Changing a nanobody against a FeoC domain protein

The target is the HTH-type FeoC domain-containing transcriptional regulator from Hyphomicrobiales.

Target sequence: MLTLSALKSCLIDRRCASLAELALHFDSSRDAVRQALQQLEAKGSARRKDKSASCRCAGGCGCDEEVWEWCN

Starting nanobody, numbered sequentially along the chain: QVQLQESGGGLVQPGGSLRLSCAASGSISTPWAMGWYRQVPGKERELVATILDTGRSDFADSARGRFTISRGNAKNTVYLQMNNLKPEDTAVYYCWSRRWSSYYDATWGQGTQVTVSS

The two are predicted to dock like this:
Amino acid sequence: MLTLSALKSCLIDRRCASLAELALHFDSSRDAVRQALQQLEAKGSARRKDKSASCRCAGGCGCDEEVWEWCN
Amino acid sequence: QVQLQESGGGLVQPGGSLRLSCAASGSISTPWAMGWYRQVPGKERELVATILDTGRSDFADSARGRFTISRGNAKNTVYLQMNNLKPEDTAVYYCWSRRWSSYYDATWGQGTQVTVSS
């Protein structure tokens, strides 16, 4: 079940995860998970990670992975 | 470090099937997520399939209904079964995994070529 508490616990355990992975984990839409992540972000508990240097599609040319990380 | 080795690619006729394998080594824990990307040279990389350590999976719309993904019993191997292949499935297929430390790096190699042509 998607709750802010469960999402926070998931990020603490994983350190980071993609929006797609989180949506699949909680069996929820990407929009619902993003909205919950944004609430954690407002509290300083999470942030959207900058695009990884390992993505060959640098500049967003199809590397559409949205990654979120836990903030201490 | 986790190292990923893809295999199972090849040449196949339209409507045919292929099974790709990916083995992860060097991991001390089960990767939380594994999956496949594919890339046609000169085009954007496309996420094809994701599978979690729980077995829950999802697919890109282009693959849904034709592809299935599974993990081996040890959960350090992932398989992509591709059925009813079409010429637009032609690409290099790359395995990926997400674990602690968050390195999603192409150190897992060159990928495996899948070519679908008559």

All structures and binding outcomes here are computed predictions, and none was measured in an assay.

1. The first mutant combined Ala33→Phe in CDR1 with Asp53→Tyr and Asp58→Gly in CDR2, and predicted affinity fell. Neither it nor the starting nanobody could be placed reliably on the target, so no contacts explained the difference. The starting sequence remained the running best.

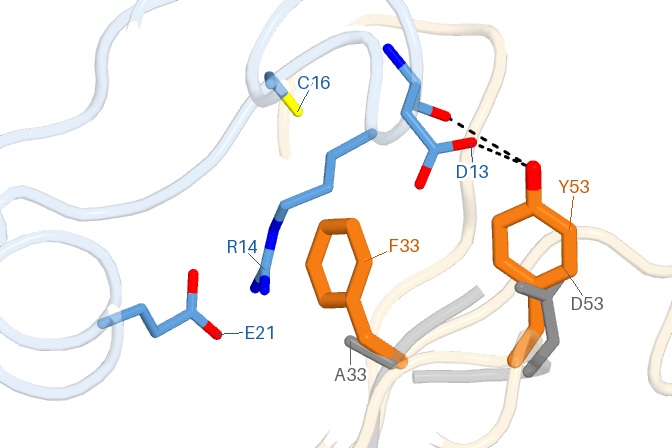
Ala33→Phe and Asp53→Tyr near target Asp13, Arg14, Cys16 and Glu21, with the old binder overlaid on the new pose (old side chains gray, new ones orange, target residues blue). Dashes in these pictures mark polar contacts in a single prediction; only those that persist from model to model count as bonds in the text.

2. With Ile28→Thr in CDR1 and Thr50→His and Arg56→Lys in CDR2, predicted binding was improved. A defined pose emerged, with His50 resting against the target's helical Ala20, Glu21 and Leu24. Lys56 lay along target Leu24, hydrogen-bonded to the His25 backbone and formed a salt bridge with Asp27, while Thr28 made no lasting contact. The changes could not be credited separately here, and all three were carried forward.

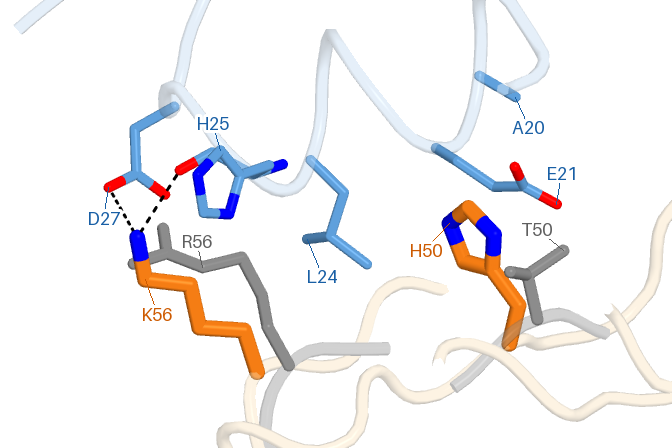
Arg56→Lys and Thr50→His with target Ala20, Glu21, Leu24, His25 and Asp27.

3. Arg98→His in CDR3 raised predicted affinity. Arginine had formed salt bridges with target Glu21 and Glu65. Histidine instead hydrogen-bonded to Glu21 and the Cys16 backbone and nestled against Ala17, suggesting that a compact polar ring suited this spot better than a long cation. The binder's framework Glu44 also gained contacts with target Lys51, Gly62 and Asp64. This mutant became the running best.

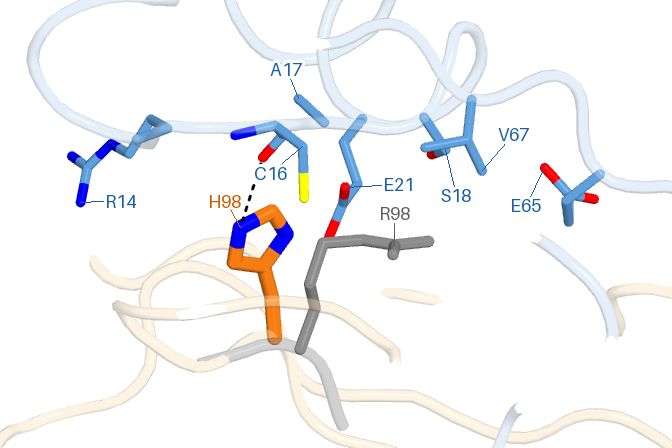
Arg98→His with target Arg14, Cys16, Ala17, Ser18, Glu21, Glu65 and Val67.

4. Leu52→Tyr in CDR2 was predicted to be severely damaging. Leucine had sat against target Leu24 and His25, and with tyrosine no reliable pose remained. The larger, more rigid side chain may not have fitted against the helix, and Leu52 was retained.

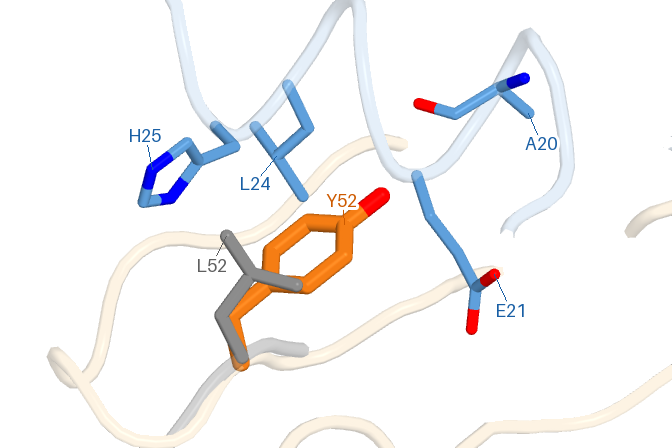
Leu52→Tyr, overlaid on the earlier design's pose, with target Ala20, Glu21, Leu24 and His25.

5. After Ser57→Ala in CDR2, predicted binding was essentially unchanged. Both residues only grazed target Leu24, so the serine hydroxyl appeared dispensable. Binder Glu44 lost its hydrogen bond to the target's Asp64 backbone without evident cost. The running best stood.

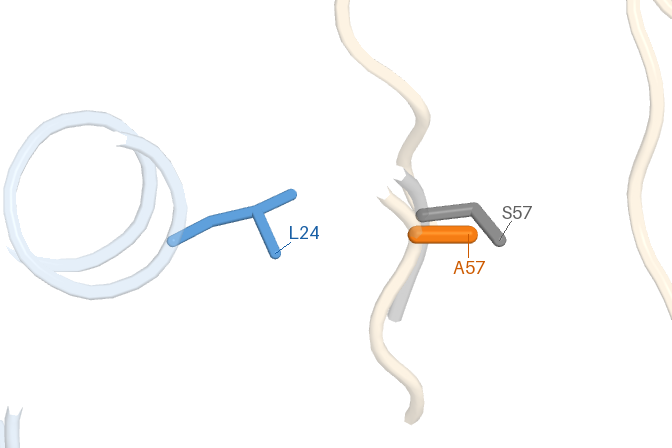
Ser57→Ala beside target Leu24.

6. Ser101→Gly in CDR3 was predicted to be tolerated, with no gain. Serine had brushed target Arg15, and glycine just reached Asp13 and Arg14 as well. Binder Glu44 lost its bonds to target Lys51 and Asp64, which suggested that they contributed little. The change was not kept.

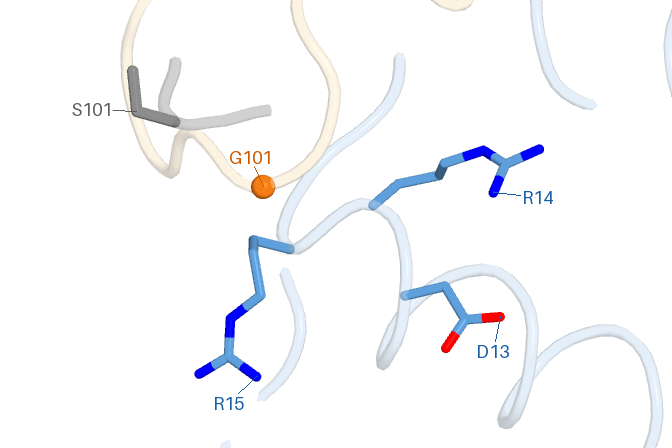
Ser101→Gly with target Asp13, Arg14 and Arg15, the old binder overlaid on the new pose.

7. Predicted affinity rose with Trp96→His, at the base of CDR3. Tryptophan had pressed against target Glu21, whereas histidine hardly reached it. Binder His50 gained contact with Glu21, and binder Glu44 with target Asp64. Removing a bulky, largely nonpolar ring beside a carboxylate may have let neighbouring residues settle. His96 joined the running best.

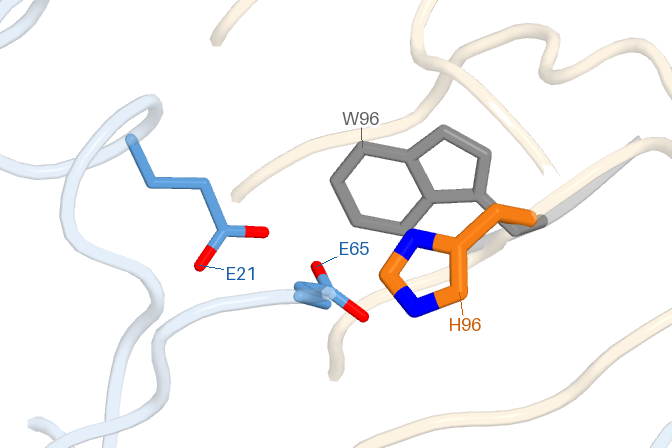
Trp96→His with target Glu21 and Glu65.

8. Ser57→Tyr left predicted affinity about level. Despite its size, tyrosine only skimmed target Leu24, as serine had. Binder Tyr104 gained a hydrogen bond to target Lys49 while binder Asp58 lost contact with Leu24, possibly an even trade. Ser57 stayed.

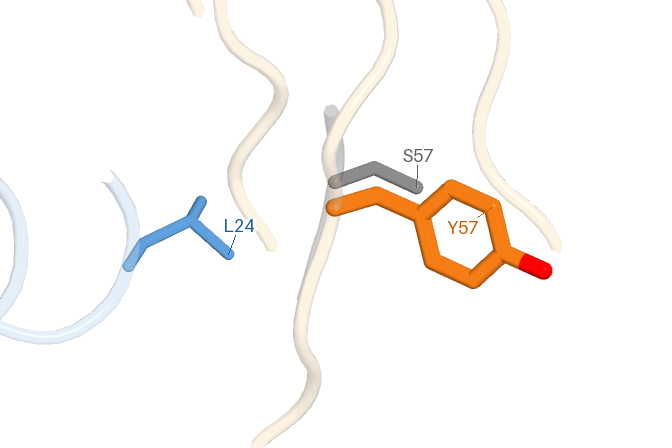
Ser57→Tyr beside target Leu24.

9. For the reversion His50→Thr, predicted affinity was lower. Histidine had spanned target Ala20, Glu21 and Leu24, but the shorter threonine reached only Leu24. Binder Lys56 also lost its salt bridge with target Asp27, and a new contact between binder Tyr103 and target Cys16 did not compensate. This single change showed that His50 mattered in its own right, probably by covering more of the helix, and it was retained.

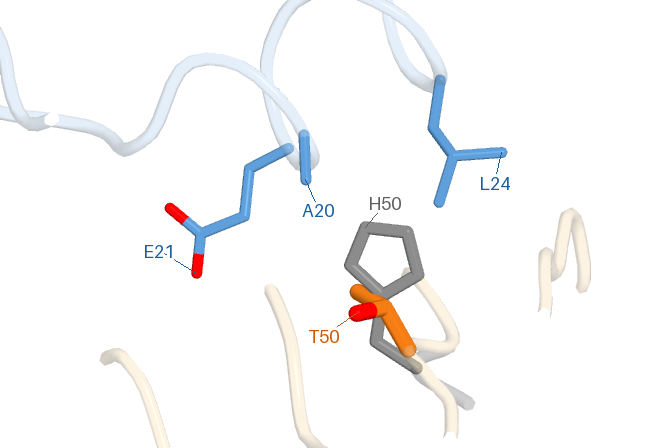
His50→Thr with target Ala20, Glu21 and Leu24.

10. Ala33→Leu in CDR1 sharply reduced predicted binding. Alanine's methyl group had rested against target Glu21, and the leucine mutant had no dependable pose. There was probably little room for a larger hydrophobic group beside that glutamate. The running best kept Ala33.

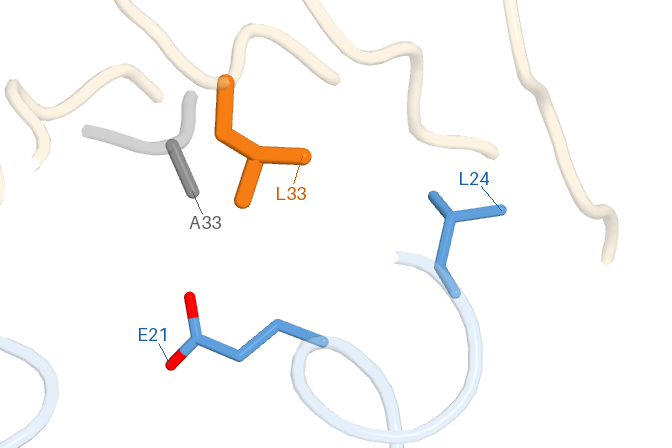
Ala33→Leu with target Glu21 and Leu24.

11. With Ser57→Ile, predicted affinity fell. Isoleucine made the same glancing contact with target Leu24 as serine, so the contacts did not explain the loss. Nor did size alone, since tyrosine had been tolerated. The change was discarded.

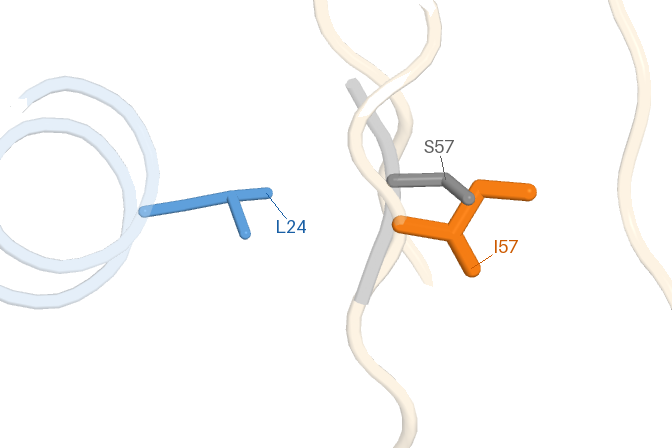
Ser57→Ile beside target Leu24.

12. His96→Arg made no real difference to predicted binding. Arginine turned histidine's faint contact with target Glu21 into a salt bridge, but the cost of desolvating and ordering a long charged side chain may have cancelled the benefit. His96 remained in the running best.

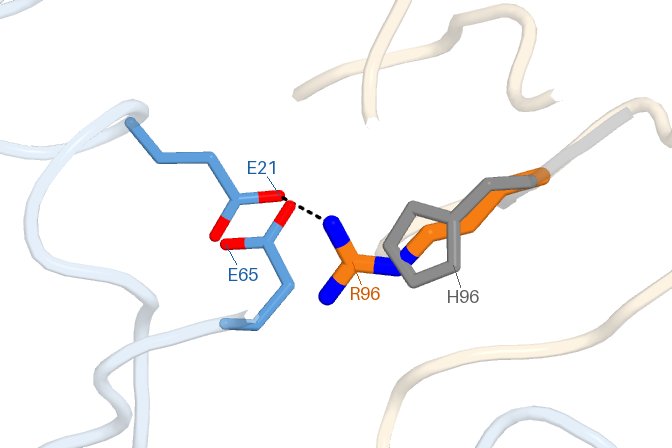
His96→Arg with target Glu21 and Glu65.

13. Together, the reversions His50→Thr, Lys56→Arg and His98→Arg lowered predicted affinity steeply. The pose shifted, leaving Thr50 with only a slight touch on target Leu24. Binder Arg56 hydrogen-bonded to the backbone of target Leu24 and His25 but lacked lysine's salt bridge with Asp27. Arg98 paired with target Glu21 but lost histidine's hold on Cys16 and Ala17. This agreed with the single changes at positions 50 and 98, although the share due to position 56 stayed unknown. None was kept.

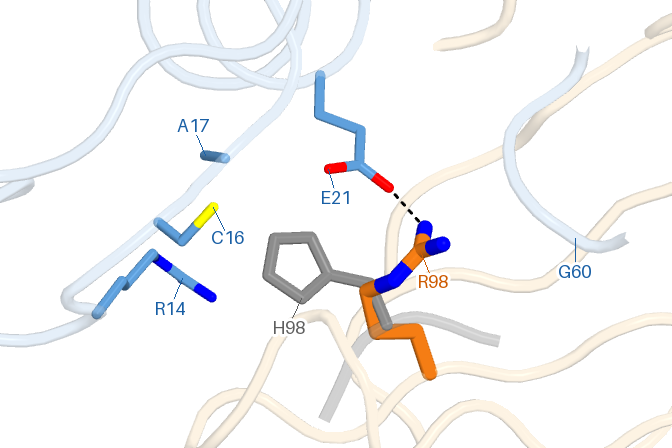
His98→Arg with target Arg14, Cys16, Ala17, Glu21 and Gly60.

14. The CDR2 combination Leu52→Phe, Asp53→Phe and Lys56→Asp was predicted to be highly damaging. No credible pose was found. Asp53 had made no stable contact, but Leu52 and Lys56 had both engaged target Leu24 and His25. An aromatic ring at 52 may have crowded the helix, and aspartate at 56 could have repelled target Asp27, though neither effect was isolated. The running best stood.

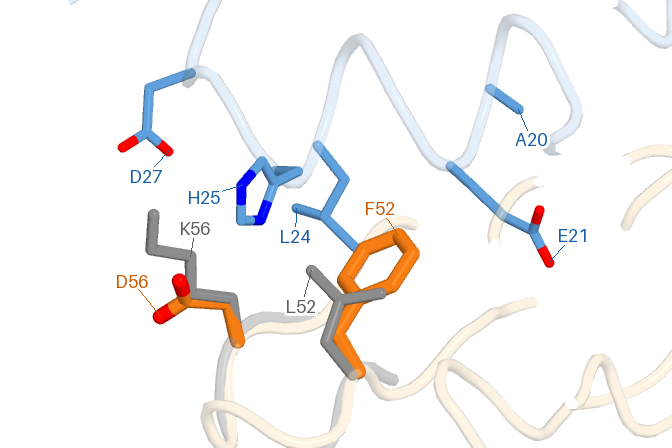
Leu52→Phe and Lys56→Asp, overlaid on the earlier design's pose, with target Ala20, Glu21, Leu24, His25 and Asp27.

15. Arg99→Gly in CDR3 was predicted to be advantageous. Arginine had held no consistent contact, while glycine lightly touched target Arg14, and binder Asp105 gained contact with target Arg56. Removing a positive charge near the target's arginines, or loosening the loop, may have helped. Gly99 was carried forward.

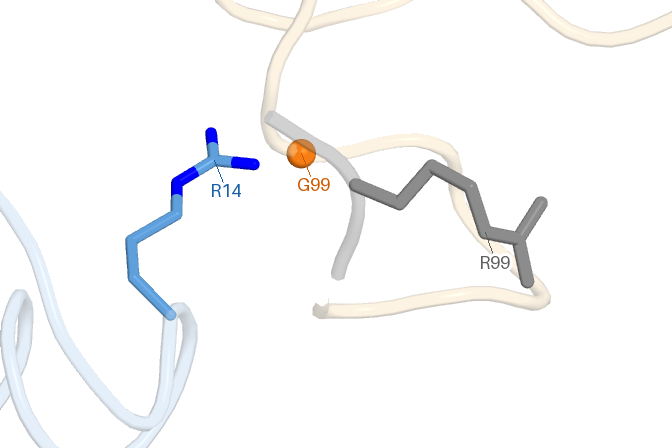
Arg99→Gly beside target Arg14.

16. When Ala33→Leu was combined with Asp105→Ile and Ala106→Ser in CDR3, predicted binding was greatly reduced. The pose shifted, although Leu33 still met target Glu21 and Ile105 still met target Arg56. Ser106 lost alanine's backbone hydrogen bond with target Arg56 and its contact with Cys57. In the binder's framework, Tyr37 left target Cys63 and Glu65, and Glu44 lost its salt bridge with Lys51. Since Leu33 alone had been very costly, the CDR3 changes could not be judged. All three were dropped.

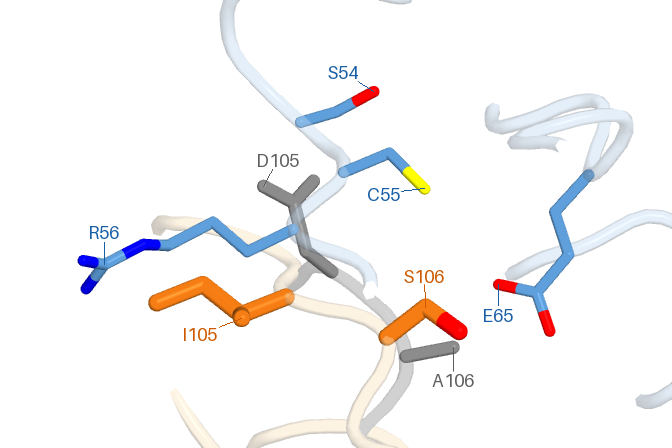
Ala106→Ser and Asp105→Ile with target Ser54, Cys55, Arg56 and Glu65, the old binder overlaid on the new pose.

The best design overall was mutant 15, carrying Ile28→Thr, Thr50→His, Arg56→Lys, Trp96→His, Arg98→His and Arg99→Gly. Its predicted affinity was far higher than that of the start, and its interface was modelled with moderate confidence.

Final sequence: QVQLQESGGGLVQPGGSLRLSCAASGSTSTPWAMGWYRQVPGKERELVAHILDTGKSDFADSARGRFTISRGNAKNTVYLQMNNLKPEDTAVYYCHSHGWSSYYDATWGQGTQVTVSS

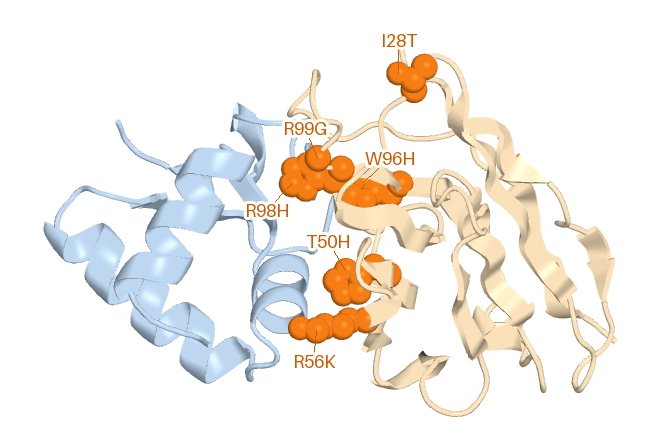
The whole final complex, with the target pale blue, the binder pale orange and the side chains that differ from the start as orange spheres.

Against this target, the predictions favor a close fit around Glu21, Leu24 and His25 over added salt bridges. On the binder, that means histidine at 50 to span the helix, histidine at 98 to hydrogen-bond with target Glu21 and Cys16, a small alanine at 33 and leucine at 52. Lys56 supplies a hydrogen bond to the target's His25 backbone, though its salt bridge with Asp27 was absent from the final model. Histidine or arginine is preferred to tryptophan at 96, and glycine to arginine at 99.

Binder Trp32, never varied, also covers target Cys10, Arg14, Ala17, Glu21 and His25. A second patch, not tested in isolation, holds the target's cysteine-rich loop through binder Tyr37, Glu44, Arg45, Leu47, Tyr103, Asp105, Ala106 and Trp108, with backbone hydrogen bonds from positions 45 and 106. The predictions argue against bulk at binder position 33, aromatic rings at 52, isoleucine at 57 and, less certainly, an acid at 56.